Sequence variants of a nanobody against the yeast protein YMR310C

The target is the putative methyltransferase YMR310C from Saccharomyces cerevisiae.

Target sequence: MSSTRKFKKVEKPLSQTRHYSLCIPTTLVSDCRNLSQITHKVYQVAKFASLFNVSEVVILEDNSQVDATKKKISTAKLILALLQYFVTPPYLRNTVFNEKFRPYLTAASKLPRLSTLPFTRYQKQDHGRYREGLTIKMQKPTLARKKIGKVFKQTKYINIGKSKALALQSQLVPINARVTIDTITRKIVSPQEAYGDFTGLDSQYGYYTRIASSFTDLFMKGPLKEGYTQSVYVPLTTRDTSIPELSSLPTAETNPHILLVFSTWDTLARAFKLDQDQFVDCQGPQEFFDAQLPCPVSNSDVADAIPMTLTTLSTVF

Starting nanobody: DVQLVESGGGLVQPGGSLRLSCAASGFTFSNYAVGWFRQAPGKEREFIGSISGSGKTQLYAVSEKGRFTISRDNSKNTLYLQMNSLRPEDTAVYYCAAQQGSVKPTAYDYWGQGTLVTVSS

Structure prediction before any mutation:
């Protein structure tokens, strides 16, 4: 799990486009026998989430599964750390991740970098004007009275993976936060301003990530204040449900935020059952979905279903 | 055409109760899930709870469990919020909202103008 600071909830996405959030269950890795297999499965999720400019990846926790790998961290926290790792610039990885997570990231370090990320596809180390950075503690002040009353939780200094930290022109910002920076003006800029193809919901380039500890947390603790415009169930096995088939998506001009939930029904039912004390006369998880898609391939894996689904949404809808 | 009008807000003492109403017009009320939201000064708008078009399904935010009750009367096109055991932190503008389809606490299509509830001693 990354130790970086998250910003406040976003009131509106910065780009006018269809924003997708992917919900993946921790059962994604239930058939994995070791860390290498877990890492590869999560890598595939990160790869296609990045390729399709997905705004958010939400991990739905399912604690009913026995952890065959006998690791000290939860499966949800491992998946979260791996998802964050794959969108972290290589030059920041040793400072962003807590040392206790490093044993869990060894297999990830051996996988190919995601070439669709601007900080991994650039040719030379100086890929132009914009760079990802991490805000760091201020340099020790010189002298006299400057320490009286000072708060050391803000900084003008940014680690950009070079021998010297970059000093911001006129800003003070919280320490330990990922940022995108204009190296010429020495100002923090949005990832959309820097790269143009950003649809994420954080101050850093890449998808936003979170754990939903319950079925209702999935809908209520998202990064957007207004929540999801549509919720769409994407089944992993063929099953008859009462959820209507998806017929249309809102246009990009309305700036919609669409939640895609990749799961078996049994996983959703377990998560819903844990929240039953919040519901009166609710018939089941089907009541939380506006639409569903057909199962992409019978008994499909989440990692395979993601690109199939996103391709369909981008080409058919 | 579509209108949602909240009423019943006001000043109430801590520990007290208050019932909010939301009158709906301009759409087939029974086809819509409806819900309550609130926004305290300087804070994000937060979901309180929702109720399905039929009234059979209700969803409540965890923080409001047991204190607030949502109900609807489709014959009167009205949504209600009963608030009990009120605390100063419940002070906010309360909004009703409607969406076609599920009870999900996501973005709603139609919103009221809000009614202010103040809880103070």

All structures and changes in binding described here are computed predictions, not measurements.

The first variant carries T57F and L59Y in the nanobody's CDR2 (numbered sequentially along the chain), and it ranks lower than the start. Both positions become aromatic, but neither design can be placed reliably on the target, so no contact explains the decline. The start remains the current lead.

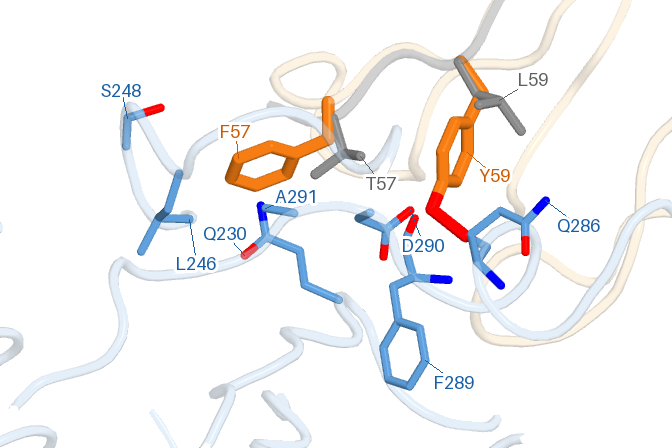
T57F and L59Y near target Gln230, Phe289 and Asp290, with old side chains in gray, new ones in orange and target residues in blue. Dashes in these pictures mark polar contacts in a single prediction; a bond that most other predictions lack is treated as absent in the text.

Pairing Q58M with L59K in the same loop leaves computed binding about where it was. One position turns hydrophobic and its neighbor gains a charge, yet the binding mode stays uncertain. Neither mutation is kept.

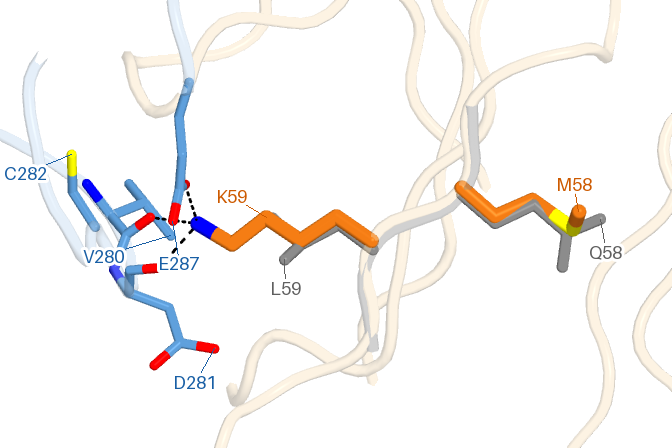
Q58M and L59K beside target Val280, Asp281, Cys282 and Glu287.

With P105V in CDR3, predicted affinity decreases. Valine frees a backbone that proline restrains, which may loosen the loop, although this is conjecture without a dependable pose for either design. Pro105 stays.

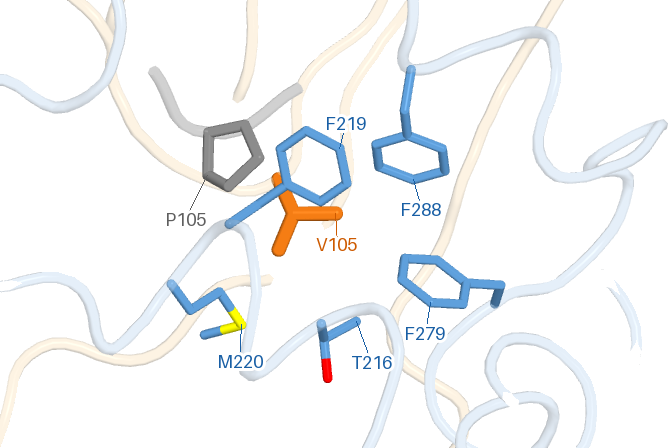
P105V among target Phe219, Met220, Phe279 and Phe288.

The next variant combines L59F in CDR2 with Q100K in CDR3, and computed binding goes up sharply. The nanobody, previously without a settled position, now has a defined site. Its Phe59 lies against target Thr216, Met220, Gln278, Phe279 and Phe288, a largely hydrophobic patch suited to a broad aromatic ring, whereas its Lys100 only grazes target Asp290. These contacts suggest a larger role for Phe59, but the two effects are not separated. Nor is any aromatic ring a guarantee, since tyrosine here, alongside T57F, gives no gain. This variant becomes the current lead.

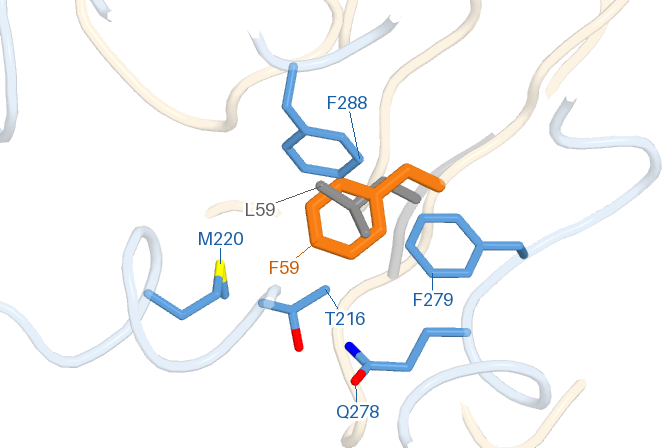
L59F with target Thr216, Met220, Gln278, Phe279 and Phe288.

K104H, in CDR3, ranks far lower than the current lead. The binder's Lys104 rests against target Phe219 and forms a salt bridge with target Asp290. Histidine still touches Phe219, reaches target Phe288 and hydrogen-bonds to Asp290, but it is shorter and mostly uncharged, so the missing ion pair is a plausible cause. Elsewhere, binder Glu44 loses a salt bridge to target Lys225, while binder Ala107 gains a backbone hydrogen bond with target Glu226. Lys104 is retained.

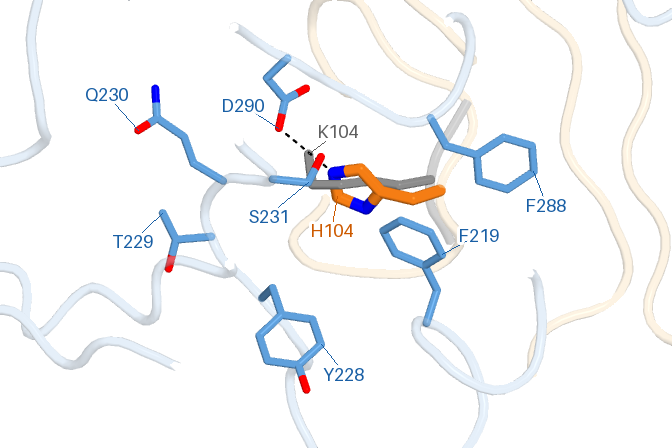
K104H near target Phe219, Ser231, Phe288 and Asp290.

A variant with F59L and K100M is much less likely to bind, by the model. Phe59 no longer covers the patch around target Met220 and Phe279, Lys100 no longer offers a charge near target Asp290, and the whole pose becomes uncertain. Leucine may be too small for the patch, though the loss of lysine could also contribute. The current lead stands.

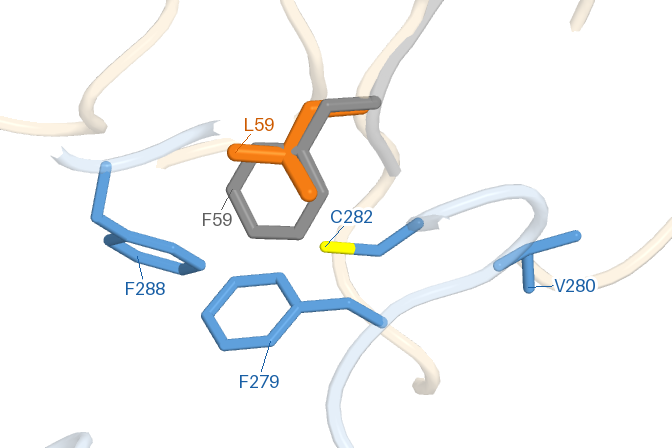
F59L shown with target Phe279, Val280, Cys282 and Phe288.

Computed binding goes down with T106Y in CDR3. The binder's Thr106 sits against target Gly227 and hydrogen-bonds to the backbone of target Tyr228. Tyrosine spreads over both residues and target Phe219 but lacks that bond. New contacts appear in and near CDR2, while binder Phe47 leaves target Met220 and binder Ser102 loses its hold on target Phe288 and Asp290. A short hydroxyl side chain seems to fit this target loop better than a bulky ring, and Thr106 is kept.

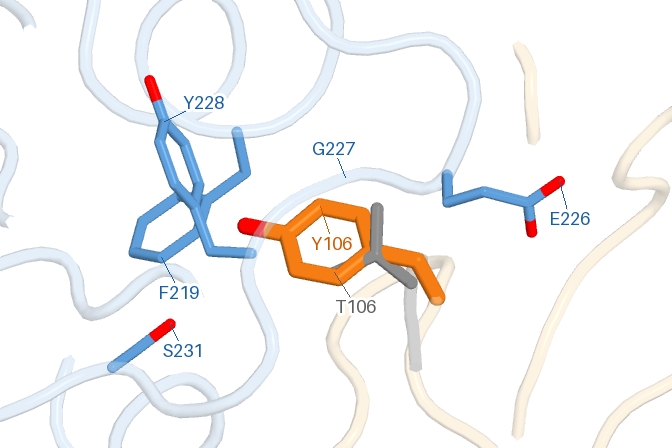
T106Y beside target Phe219, Gly227 and Tyr228.

When F59L is paired with K100R, predicted affinity decreases steeply. The packing of Phe59 on the hydrophobic patch and the marginal contact of Lys100 again give way to an unreliable pose. Arginine preserves the positive charge at position 100, so that charge alone is evidently insufficient. This strengthens the case for Phe59 without excluding a specific need for lysine, and both residues remain.

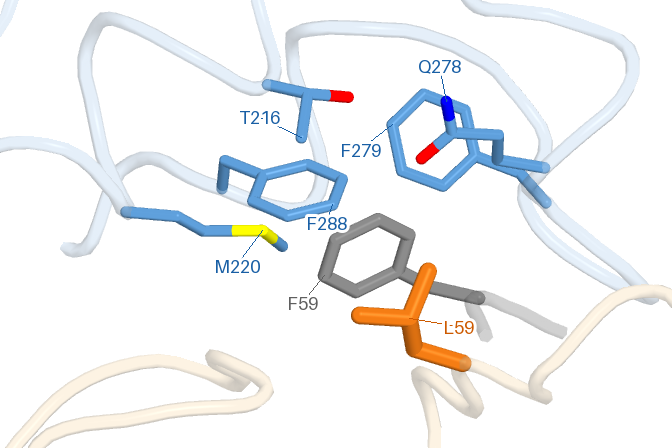
F59L among target Thr216, Met220, Gln278, Phe279 and Phe288.

The CDR3 mutation V103I ranks higher than the current lead. Like valine, isoleucine lies against target Glu287 and Phe288 and makes a backbone-to-backbone hydrogen bond with Glu287. Its extra carbon may fill the space more closely while preserving the beta branching that favors an extended backbone. The benefit could also be indirect, because binder Thr57 gains hydrogen bonds to target Glu287 and the backbone of target Asp281. Ile103 is carried forward.

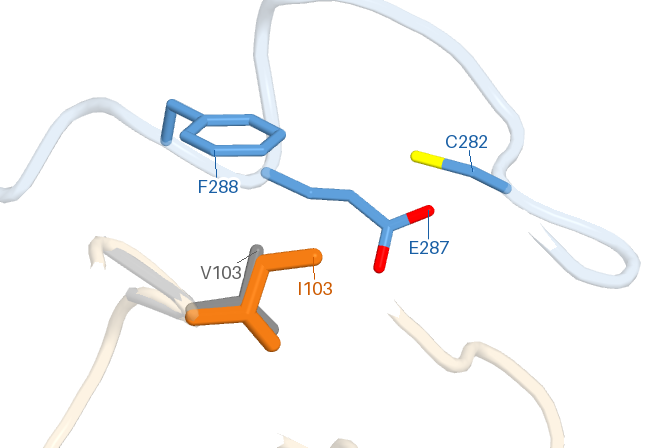
V103I next to target Cys282, Glu287 and Phe288.

Introducing I103L and K104W together sends computed binding far down. In the current lead, these CDR3 positions supply the backbone bond to target Glu287 and the salt bridge to target Asp290, whereas the variant has no trustworthy placement. Leucine moves the branch point, and tryptophan replaces a flexible cation with a large neutral ring. The result agrees with K104H in pointing to a need for lysine, although I103L may share the blame. Both mutations are dropped.

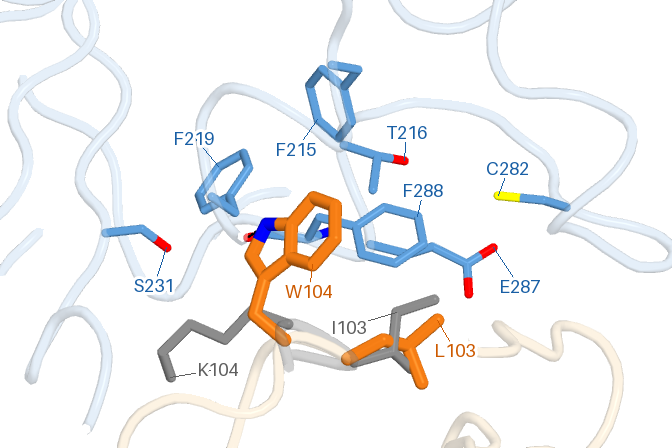
I103L and K104W with target Phe219, Ser231, Glu287 and Phe288.

With T57K in CDR2 and A107G in CDR3, predicted affinity increases. The binder's Lys57 keeps threonine's packing against target Cys282 and Glu287, and exchanges its hydrogen bonds for a salt bridge with Glu287. At position 107, alanine's contact with target Thr229 gives way to a backbone hydrogen bond between glycine and target Tyr228, perhaps because removing the methyl group lets the chains approach. Nearby, binder Thr106 settles against Tyr228, and binder Lys104 trades target Phe219 for Gln230 and Ser231. Either mutation could account for the gain, and both enter the current lead.

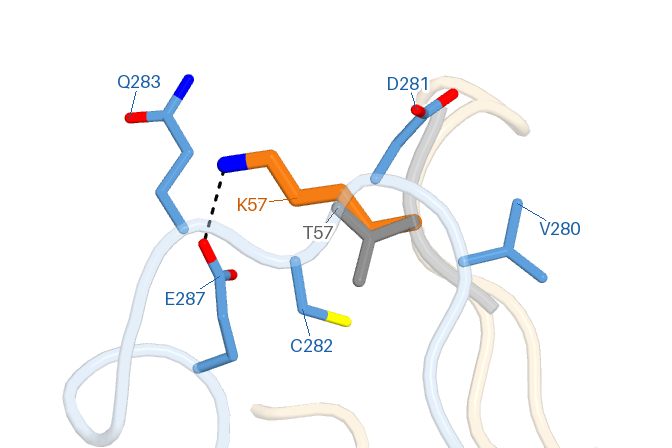
T57K near target Asp281, Cys282 and Glu287.

Q58Y, in CDR2, makes the nanobody less likely to bind, by the model. Glutamine and tyrosine both touch target Val280 and pair with its backbone, so the local contacts do not explain the result. The cost may arise in CDR3, where Ser102 loses its packing against target Phe288 and Phe289 and its hydrogen bond to target Asp290. Ser102 bonds instead to the backbone of target Glu287, and binder Glu44 meets target Arg5 and Phe7, apparently without compensating. Gln58 stays.

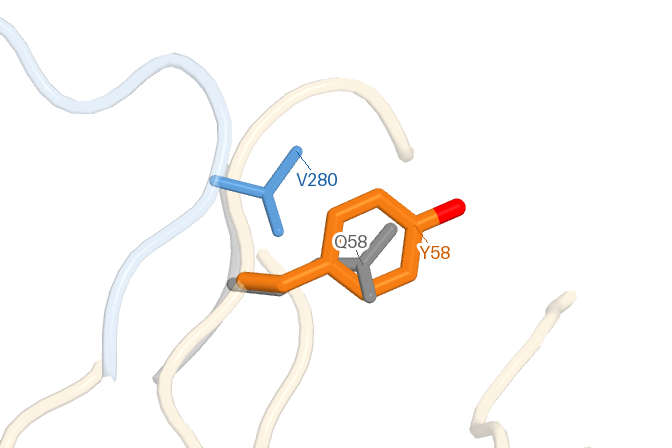
Q58Y beside target Val280.

The charge reversal K57D ranks about level with the current lead. Aspartate still lies against target Cys282 and Glu287, but it replaces the salt bridge with a like charge near Glu287 and adds a hydrogen bond to the backbone of target Gln283. Other contacts shift in both directions, with binder Arg45 losing its salt bridge to target Glu226 and binder Lys104 regaining target Phe219. The ion pair at position 57 therefore looks replaceable, which cautions against crediting it for the gain from T57K and A107G. Lys57 is retained.

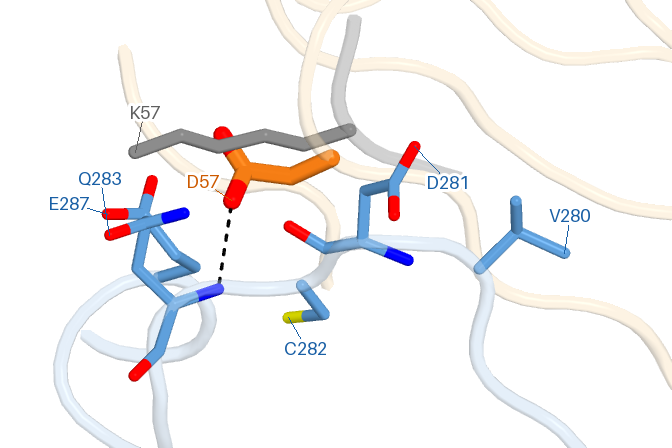
K57D with target Cys282, Gln283 and Glu287.

For G107Y in CDR3, computed binding goes down. Glycine's backbone bond with target Tyr228 is replaced by one with target Glu226, and the tyrosine rests against target Thr229, as alanine does. The framework residues Arg45, Phe47 and Lys65 also lose their respective contacts with target Glu226, Met220 and Asp277. A side chain here may shift CDR3 along the target loop and disturb the seating of the framework. The mutation is not adopted.

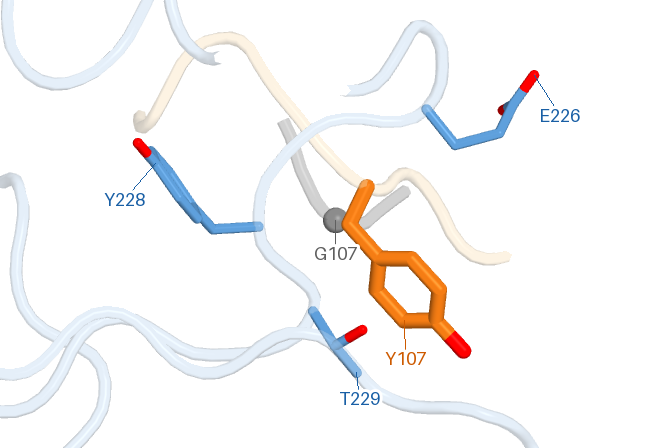
G107Y near target Glu226, Tyr228 and Thr229.

The best design overall carries T57K, L59F, Q100K, V103I and A107G. It ranks far higher than the start, and its interface is predicted with confidence.

Final nanobody: DVQLVESGGGLVQPGGSLRLSCAASGFTFSNYAVGWFRQAPGKEREFIGSISGSGKKQFYAVSEKGRFTISRDNSKNTLYLQMNSLRPEDTAVYYCAAQKGSIKPTGYDYWGQGTLVTVSS

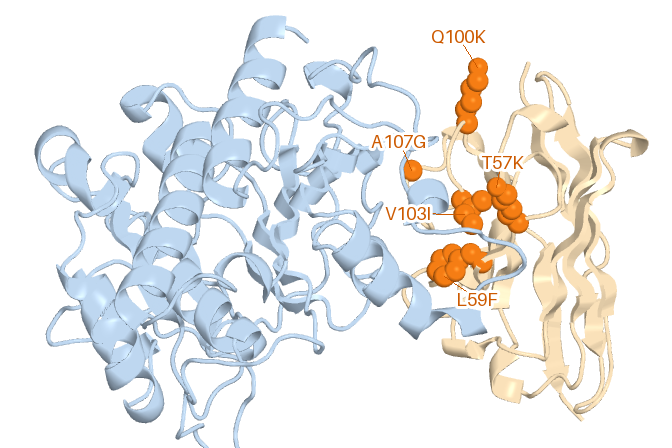
The final complex, with the target in pale blue, the binder in pale orange and side chains that differ from the start as orange spheres.

The predictions favor a binder that covers the target's hydrophobic surface at Phe219, Met220, Phe279 and Phe288. Binder Phe59 sits at its center, supported by Phe47, Pro105 and Ile103, with isoleucine preferred to valine. Around this core, they favor Lys104 and Ser102 engaging target Asp290, and a compact Thr106 and Gly107 bonding to the backbone of target Tyr228. Backbone pairing from binder Gln58, Tyr60 and Ile103 to target Val280, Gln278 and Glu287, respectively, aligns the chains. Position 57 accepts either charge, while the contribution of Lys100 is unresolved.

Predicted affinity is best preserved by avoiding tyrosine at binder positions 58, 106 and 107, valine at 105, and a neutral ring in place of Lys104. Leucine at 59 also appears unfavorable, although it is never compared with phenylalanine in isolation. In these models, aromatic bulk suits the central hydrophobic patch, while the surrounding target loops favor close backbone contact and well-placed polar groups.